# Shaping a Nanobody for the VRR-NUC Domain Surface

## The surface and the starting nanobody

The target is VRR-NUC domain-containing protein. The binder, a nanobody, covers a surface built from helices, strands and the loops between them. Greasy patches lie on this surface beside charged side chains of both signs, so a binder must fill the first and pair with the second. Everything below, structures and outcomes alike, is computed, and no laboratory measurement stands behind it.

Target: MLEKMIEQKLGEAVKAKRGMCLKQTGIKGIPDRMVLLHDGKIGFVEVKQKGKKPRVLQVFRMKQLELLGFKCFVLDDVEQIGGIIDAIQSS

Starting nanobody: QVQLQESGGGLVQPGGSLRLSCAASGTSIEYSYLGWYRQAPGKERELVASIGPLGTTKYAESVEGRFTISRDNVKNTLYLQMNSLKPEDTAMYYCRDAIRRSWGQGTQVTVSS

Folding the sequences together gives this model.
């Protein structure tokens, strides 16, 4: 499945939970999407084609976010989307 | 989906050590949210330790300083090193992949004098 199709399915699932899935462009390597859910829950999602890994700079950025207390995810399979949303909502 | 298989449980005396393993198959556990949970008879299942996609760990207060969670991405395996074991640590221990919402079958740890 192409990265764009996985990203679209993430957006649809987030919208179904009445959340917002925002594209990020602030700094190099920042995860592609910021997912906002009810009760002020936030998670960061790097979307990849199946089996692809994040680039070194993307790993560095996700580590920075994780150290700040935010949840980060690597999404390369649509079957992960439900678990990602659950994890964000439980944060 | 991922299949999780725990091992390494057993009977130990107070003050002893065990290392639990959770072998994953079906998909990589790299960049997942993983955890060890335990359930003693008559009690609810509780989180013992967790490790995030980039290596950040969290521990229950009751085990902090005694237990260490780690992940080996080459072996696709999650570990729990348990030191200075107490009778209160007696429980069935389960590994979990929170993203794939999968549980292992559990491994029994019994700490008895």
């Amino acid at each position: 499945m192409l990265e764009k199709m996985i990203e679209q399915k993430l957006g649809e699932a987030v919208k179904a939970k009445r959340g917002m899935c925002l594209k990020q462009t602030g700094i190099k390597g920042i995860p592609d999407r910021m997912v906002l859910l009810h009760d002020g829950k936030i998670g960061f999602v790097e979307v990849k084609q199946k089996g692809k890994k994040p680039r070194v700079l993307q790993v560095f950025r996700m580590k920075q976010l994780e150290l700040l207390g935010f949840k980060c995810f690597v999404l390369d399979d649509v079957e992960q989307i439900g678990g990602i949303i659950d994890a964000i909502q439980s944060s | 989906q991922v299949q999780l298989q725990e091992s390494g449980g057993g009977l130990v005396q107070p003050g002893g050590s065990l290392r639990l393993s959770c072998a994953a198959s079906g998909t990589s556990i790299e960049y997942s949210y993983l955890g060890w949970y335990r359930q003693a008879p008559g009690k609810e299942r509780e989180l013992v330790a967790s490790i995030g996609p980039l290596g950040t760990t969290k521990y229950a207060e009751s085990v902090e300083g005694r237990f260490t969670i780690s992940r080996d991405n080459v072996k696709n395996t999650l570990y729990l090193q348990m030191n200075s074991l107490k009778p209160e640590d007696t429980a069935m221990y389960y590994c979990r992949d929170a993203i794939r919402r999968s549980w292992g079958q559990g491994t029994q740890v019994t700490v008895s004098s």

Residues are numbered sequentially along each chain, not by an antibody scheme.

In the starting model, three binder loops share the work. In CDR1, Glu30 forms a salt bridge with target Lys53, Tyr31 lies against Pro54 and Val74, and Tyr33 covers Lys71 and Phe73. In CDR2, Leu54 sits on a helix at Met62, Lys63 and Glu66, while Thr56 hydrogen-bonds to Glu66. In CDR3, Ile99 fills a patch formed by Phe73, Gln80 and Ile84, and Arg101 pairs with Asp86. Each variant below is compared with the parent, the best design so far.

## CDR1 and the tip of CDR2

The first variant is Tyr33Trp/Leu54Asp. Its predicted binding is reduced, so the parent stays. Trp33 still covers target Lys71 but loses Phe73 and the hydrogen bond Tyr33 made to the backbone of Cys72. Leu54 had rested on Met62, Lys63 and Glu66; Asp54 instead brings a negative charge close to Glu66, which probably repels it. The two swaps cannot be separated.

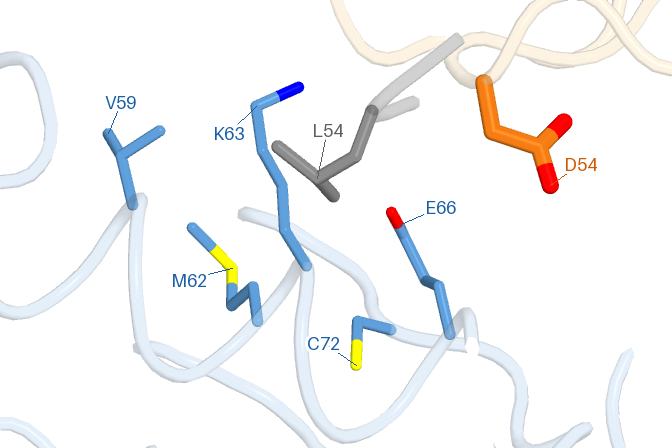
The Leu54Asp swap, with the old side chain in gray, the new one in orange, and target residues including Met62, Lys63 and Glu66 in blue. Each close-up shows one of several predicted models, with close polar atoms joined by dashes; the text follows the consensus of the predictions, so the two can differ.

Pro53Gly/Leu54Tyr changes neighboring residues at the CDR2 tip. Predicted binding is essentially unchanged, and the parent is kept. Tyr54 holds every side-chain contact of Leu54 and extends to target Val59 and Cys72. The loop's backbone hydrogen bonds move from Lys63 to Glu66. An aromatic side chain evidently fits here in the model, though the wider contact brings no predicted gain in this pairing.

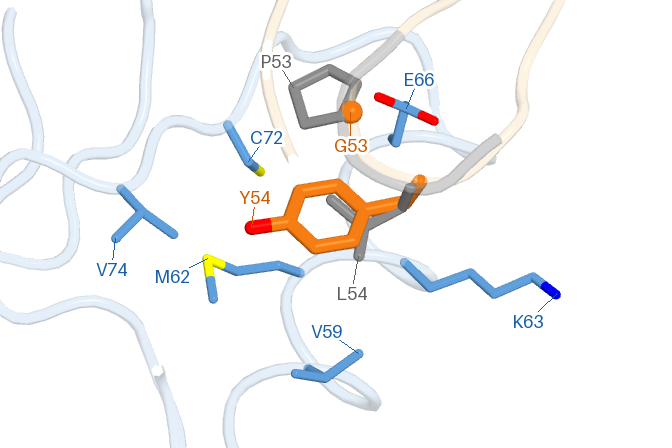
The Leu54Tyr and Pro53Gly swaps beside target residues Val59, Met62, Glu66 and Cys72.

Next comes Tyr31Met/Arg101Leu, which joins the outer edge of CDR1 to the far end of CDR3. Predicted binding is reduced; the parent does not change. Met31 keeps target Val74 but gives up Pro54. Leu101 still touches Gly83, yet it has no charge with which to replace the salt bridge from Arg101 to Asp86. That lost pairing is a likely cost, although the swap at position 31 may share the blame.

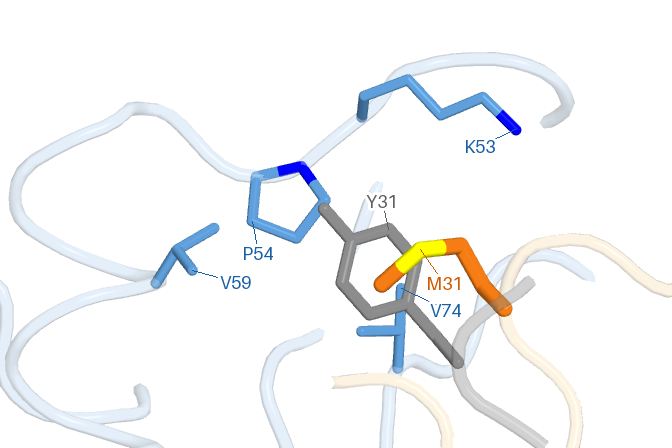
The Tyr31Met swap near target residues Pro54, Val59 and Val74.

Tyr31Gln tests position 31 alone. Again predicted binding is reduced, and the variant is dropped. Gln31 stays against target Val74 but leaves Pro54, while nearby Tyr33 gains a hydrogen bond to Glu66 that does not make up the difference. A plausible reading is that a polar, non-aromatic chain covers this greasy edge less well than tyrosine.

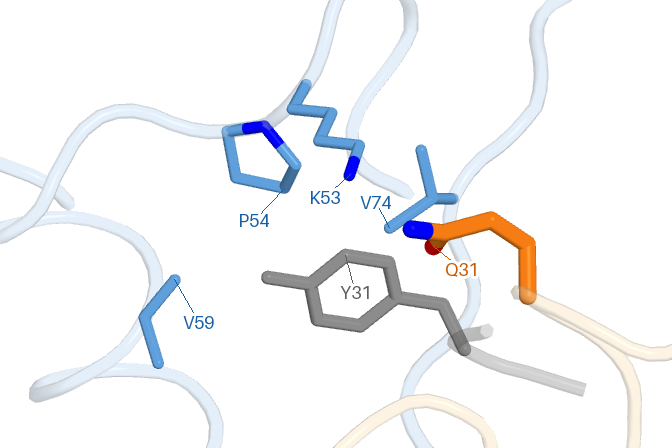
The Tyr31Gln swap near target residues Lys53, Pro54 and Val74.

Tyr33Val makes a single large side chain small. Predicted binding is improved, and this variant becomes the parent. Val33 keeps target Phe73 but gives up Lys71 and the hydrogen bond to the backbone of Cys72. Pro53 now reaches Phe73 as well, while Arg101 loses its contact with Gly83. The smaller residue may let the neighboring loop settle closer, but the contact list alone does not explain the gain.

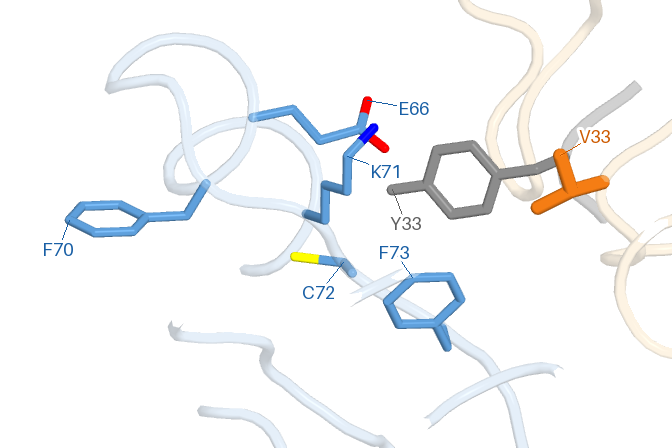
The Tyr33Val swap near target residues Lys71, Cys72 and Phe73.

## The CDR2 tip and the end of CDR3

With Val33 in place, the next variant is Leu54Asn/Arg101Tyr. Predicted binding is greatly reduced, and the parent stays. In the parent, Leu54 lies on target Met62, Lys63 and Glu66, while Arg101 pairs with Asp86 and hydrogen-bonds to the backbone of Gly82. The model finds no reliable placement for the variant, so its new contacts cannot be read. Losing a greasy side chain and a positive charge together may be costly, but neither swap can be singled out.

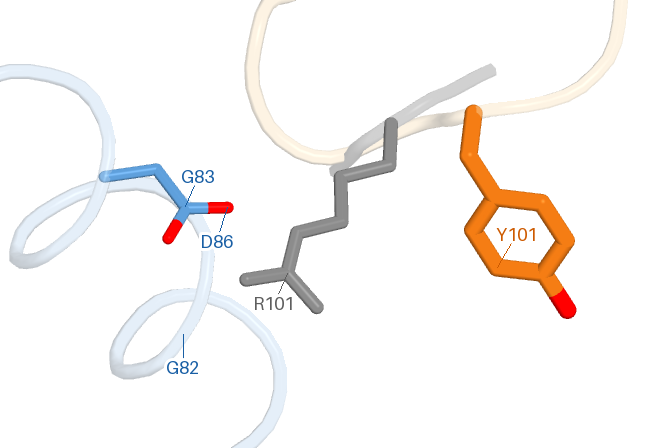
The Arg101Tyr swap, laid onto the earlier design's pose, near target residues Gly82, Gly83 and Asp86.

Tyr31Asp/Leu54Arg introduces two charges. Predicted binding is essentially unchanged, so the parent is retained. Asp31 keeps target Val74, loses Pro54 and sits near the like-charged Asp76. Arg54 covers the old Leu54 contacts, adds Cys72, including a hydrogen bond to its backbone, and forms a salt bridge with Glu66. Elsewhere, Pro53 leaves Phe73 and Thr56 loses its hydrogen bond to Glu66. The favorable charge pairing at position 54 may offset losses elsewhere, though the pair does not prove it.

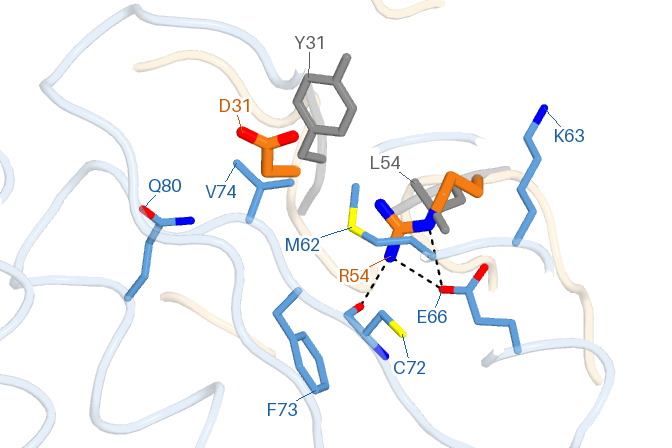
The Leu54Arg and Tyr31Asp swaps near target residues Glu66, Cys72 and Val74.

Pro53Ile replaces the proline beside position 54 with another greasy residue. Predicted binding is greatly reduced, and the parent stands. Yet Ile53 keeps the contact with target Phe73 and adds one with Cys72. The contacts therefore do not explain the result, a reminder that more contact is not always better.

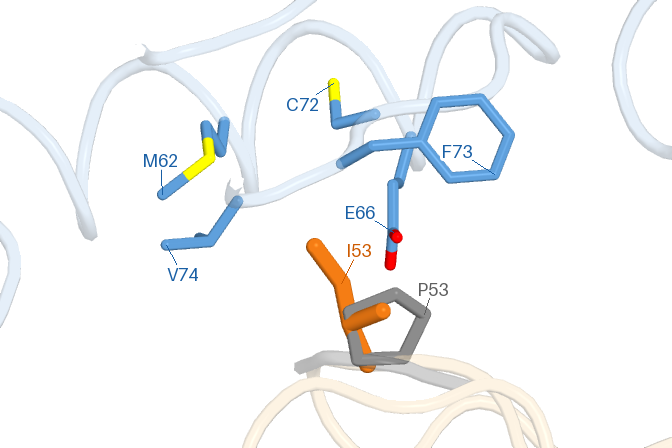
The Pro53Ile swap near target residues Cys72 and Phe73.

## The outer edge of CDR1

Glu30Met/Tyr31Arg alters two adjoining residues. Its predicted binding is greatly reduced, leaving the parent in place. Met30 has little contact with target Lys53, where Glu30 had made a salt bridge. Arg31 drops Pro54 but keeps Val74, pairs with Asp76 and hydrogen-bonds to the backbone of Lys52. Leu54 also loses Lys63, and Arg100 loses Gln80. The new pairing evidently does not compensate in the model; the missing negative charge opposite Lys53 may contribute.

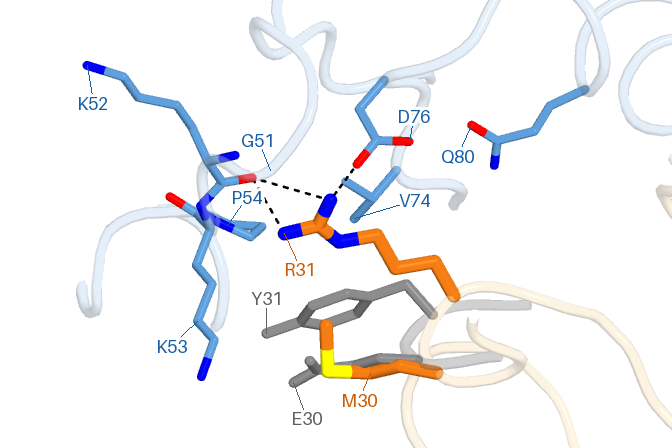
The Tyr31Arg and Glu30Met swaps near target residues Lys52, Lys53, Pro54 and Asp76.

Tyr31Phe removes only a hydroxyl group. Predicted binding is essentially unchanged, and the parent is kept. Phe31 rests on the same target residues as Tyr31, Pro54 and Val74. This suggests that the aromatic ring matters more here than the hydroxyl.

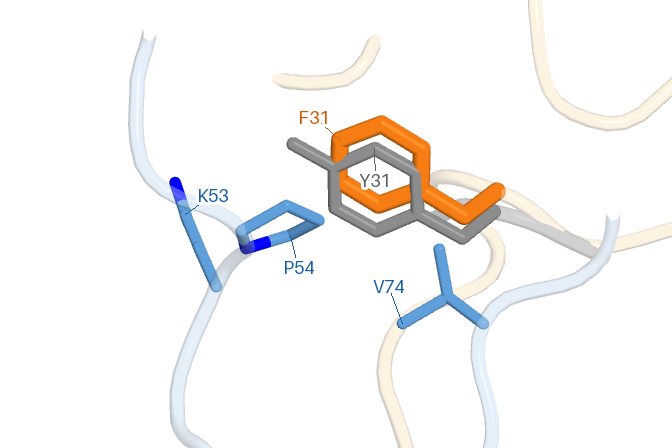
The Tyr31Phe swap near target residues Pro54 and Val74.

Tyr31Ile/Thr56Ser pairs an aliphatic residue at this edge with a smaller hydroxyl residue in CDR2. Predicted binding is reduced, so neither swap is carried forward. Ile31 touches target Val74 and Asp76 but not Pro54, and Pro53 loses Phe73. Ser56 preserves the hydrogen bond to Glu66. The loss of the ring at position 31 is the likelier problem, but the variant does not isolate it.

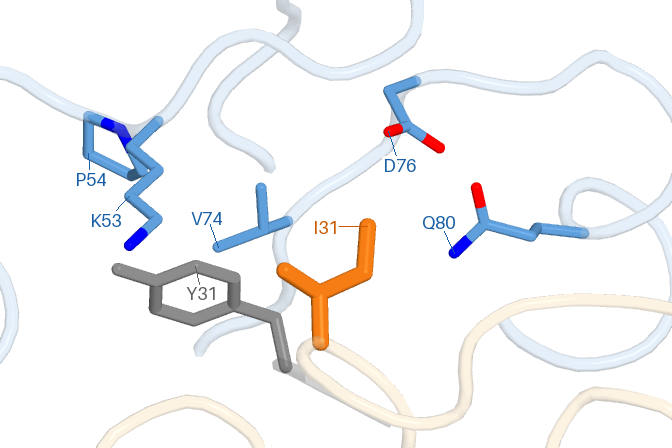
The Tyr31Ile swap near target residues Pro54, Val74 and Asp76.

## CDR2 opposite Glu66

Thr56Asn/Ala98Asp combines a polar exchange in CDR2 with a new negative charge in CDR3. Predicted binding is essentially unchanged; the parent remains. Asn56 keeps the hydrogen bond to target Glu66, and Asp98, like Ala98, only grazes Gly83. The preserved contacts are consistent with the flat outcome.

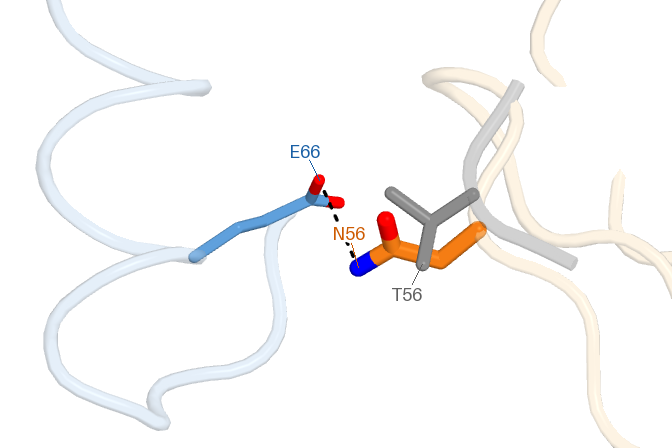
The Thr56Asn swap beside target residue Glu66.

Pro53Lys puts a long, charged side chain where proline lies against target Phe73. Predicted binding is greatly reduced, and the parent stays. The model gives no dependable placement for the variant, so no new contact can be blamed. One inference that also fits Pro53Ile is that this position has little tolerance for a bulkier side chain.

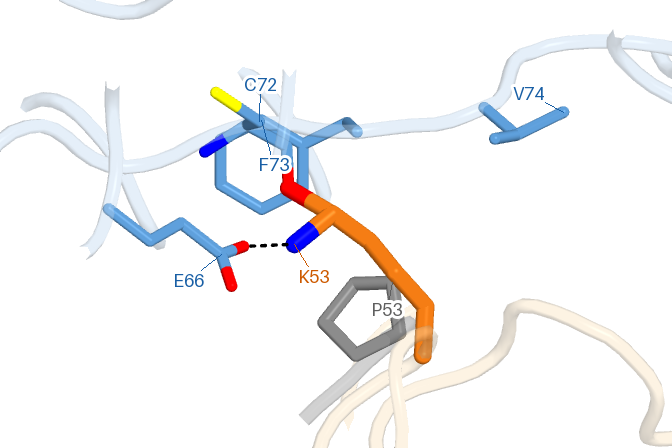
The Pro53Lys swap near target residues Glu66, Cys72 and Phe73.

Gly52Leu/Leu54Phe adds greasy bulk on both sides of Pro53. Predicted binding is improved, and the variant becomes the new parent. Gly52 had no steady contact with the target; Leu52 lies against Glu66. Phe54 keeps the contacts of Leu54 and spreads to Val59 and Cys72. The backbones of residues 54, 55 and 56 now all hydrogen-bond to Glu66, although Pro53 leaves Phe73. Broader greasy cover probably helps, but the two swaps share the credit.

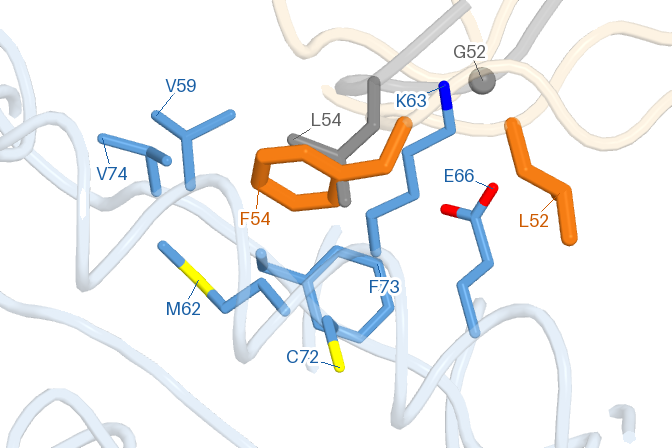
The Leu54Phe and Gly52Leu swaps near target residues Val59, Met62, Glu66 and Cys72.

## Position 33 and CDR3

Val33Tyr/Ala98Val restores the starting tyrosine in a changed setting and enlarges a small CDR3 residue. Predicted binding is improved, and both swaps are carried forward. In this parent Val33 only grazes target Phe73, whereas Tyr33 covers Lys71. Leu52 also reaches Lys71, Tyr31 gains Val59 and Ile99 gains Gly83. Val98 itself has no steady target contact, and Arg101 no longer lies against Gly82. Tyrosine may suit the reshaped surface better, but Val98 could contribute indirectly.

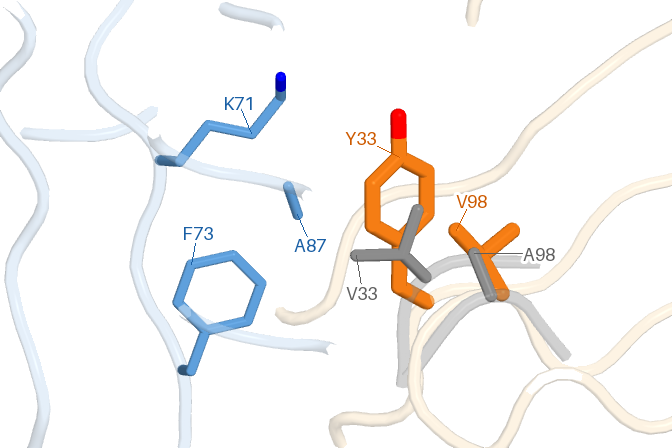
The Val33Tyr and Ala98Val swaps near target residues Lys71, Phe73 and Ala87.

Tyr33His/Arg101Gln changes both ends of this region. Predicted binding is reduced, and the parent holds. His33 has no steady target contact, and Leu52 loses Lys71. Gln101 only grazes Asp86, losing the salt bridge and the hydrogen bond to the backbone of Gly82. Arg100 also gives up Asp77 and its salt bridge with Glu79. Removing the positive charge at position 101 probably hurts, though the histidine may too.

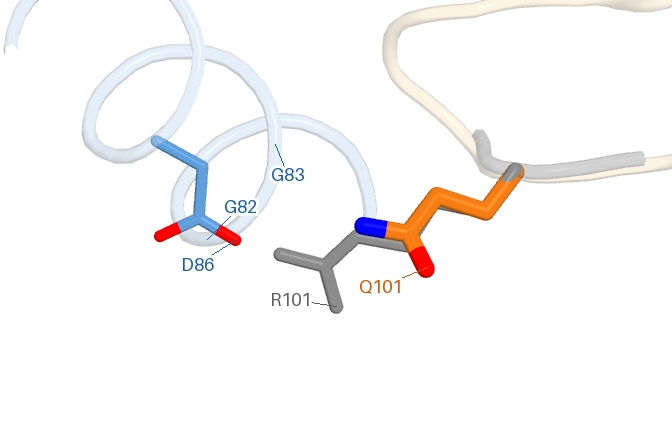
The Arg101Gln swap near target residues Gly82, Gly83 and Asp86.

The best design is therefore the parent carrying Leu52, Phe54 and Val98, with tyrosine back at position 33. Its predicted binding is greatly improved over the start.

Final nanobody: QVQLQESGGGLVQPGGSLRLSCAASGTSIEYSYLGWYRQAPGKERELVASILPFGTTKYAESVEGRFTISRDNVKNTLYLQMNSLKPEDTAMYYCRDVIRRSWGQGTQVTVSS

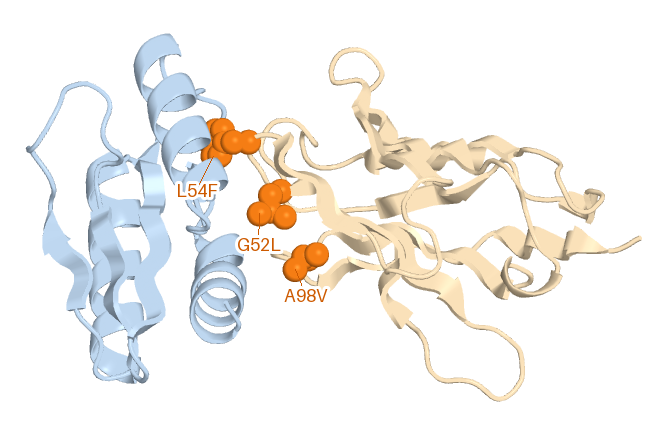
The whole final complex, with the target in pale blue, the binder in pale orange, and the side chains that differ from the start as orange spheres.

## What this target wants from a binder

The predictions favor an aromatic residue at binder position 31, against target Pro54 and Val74. Phenylalanine matches tyrosine, while glutamine alone does worse. Methionine, isoleucine and arginine also do worse, but in company with other swaps. Aspartate holds level only alongside Leu54Arg.

At position 54, they favor a broad greasy side chain over Met62, Lys63 and Glu66. Phenylalanine appears in an improved variant, together with Leu52. Tyrosine and arginine are tolerated in their pairings; aspartate and asparagine appear only in weaker ones. Avoid a negative charge beside Glu66.

Keep proline at position 53: isoleucine and lysine are both strongly disfavored, while glycine is tolerated alongside Leu54Tyr. At position 56, a small polar residue that can hydrogen-bond to Glu66 is enough.

The charged ends call for matching partners. Glu30 faces Lys53, and Arg101 faces Asp86; every variant that removes either charge is predicted to be weaker, though always with a second swap present. Arg100 pairs with Asp77 and Glu79, and Ile99 fills the patch around Phe73 and Ile84, but neither was varied, so their importance is inferred from contacts alone.

Position 33 depends on its surroundings. Valine is favored in the starting context, and tyrosine later, with Leu52 and Phe54 present and Val98 added. The lesson is to revisit a position after its neighbors change.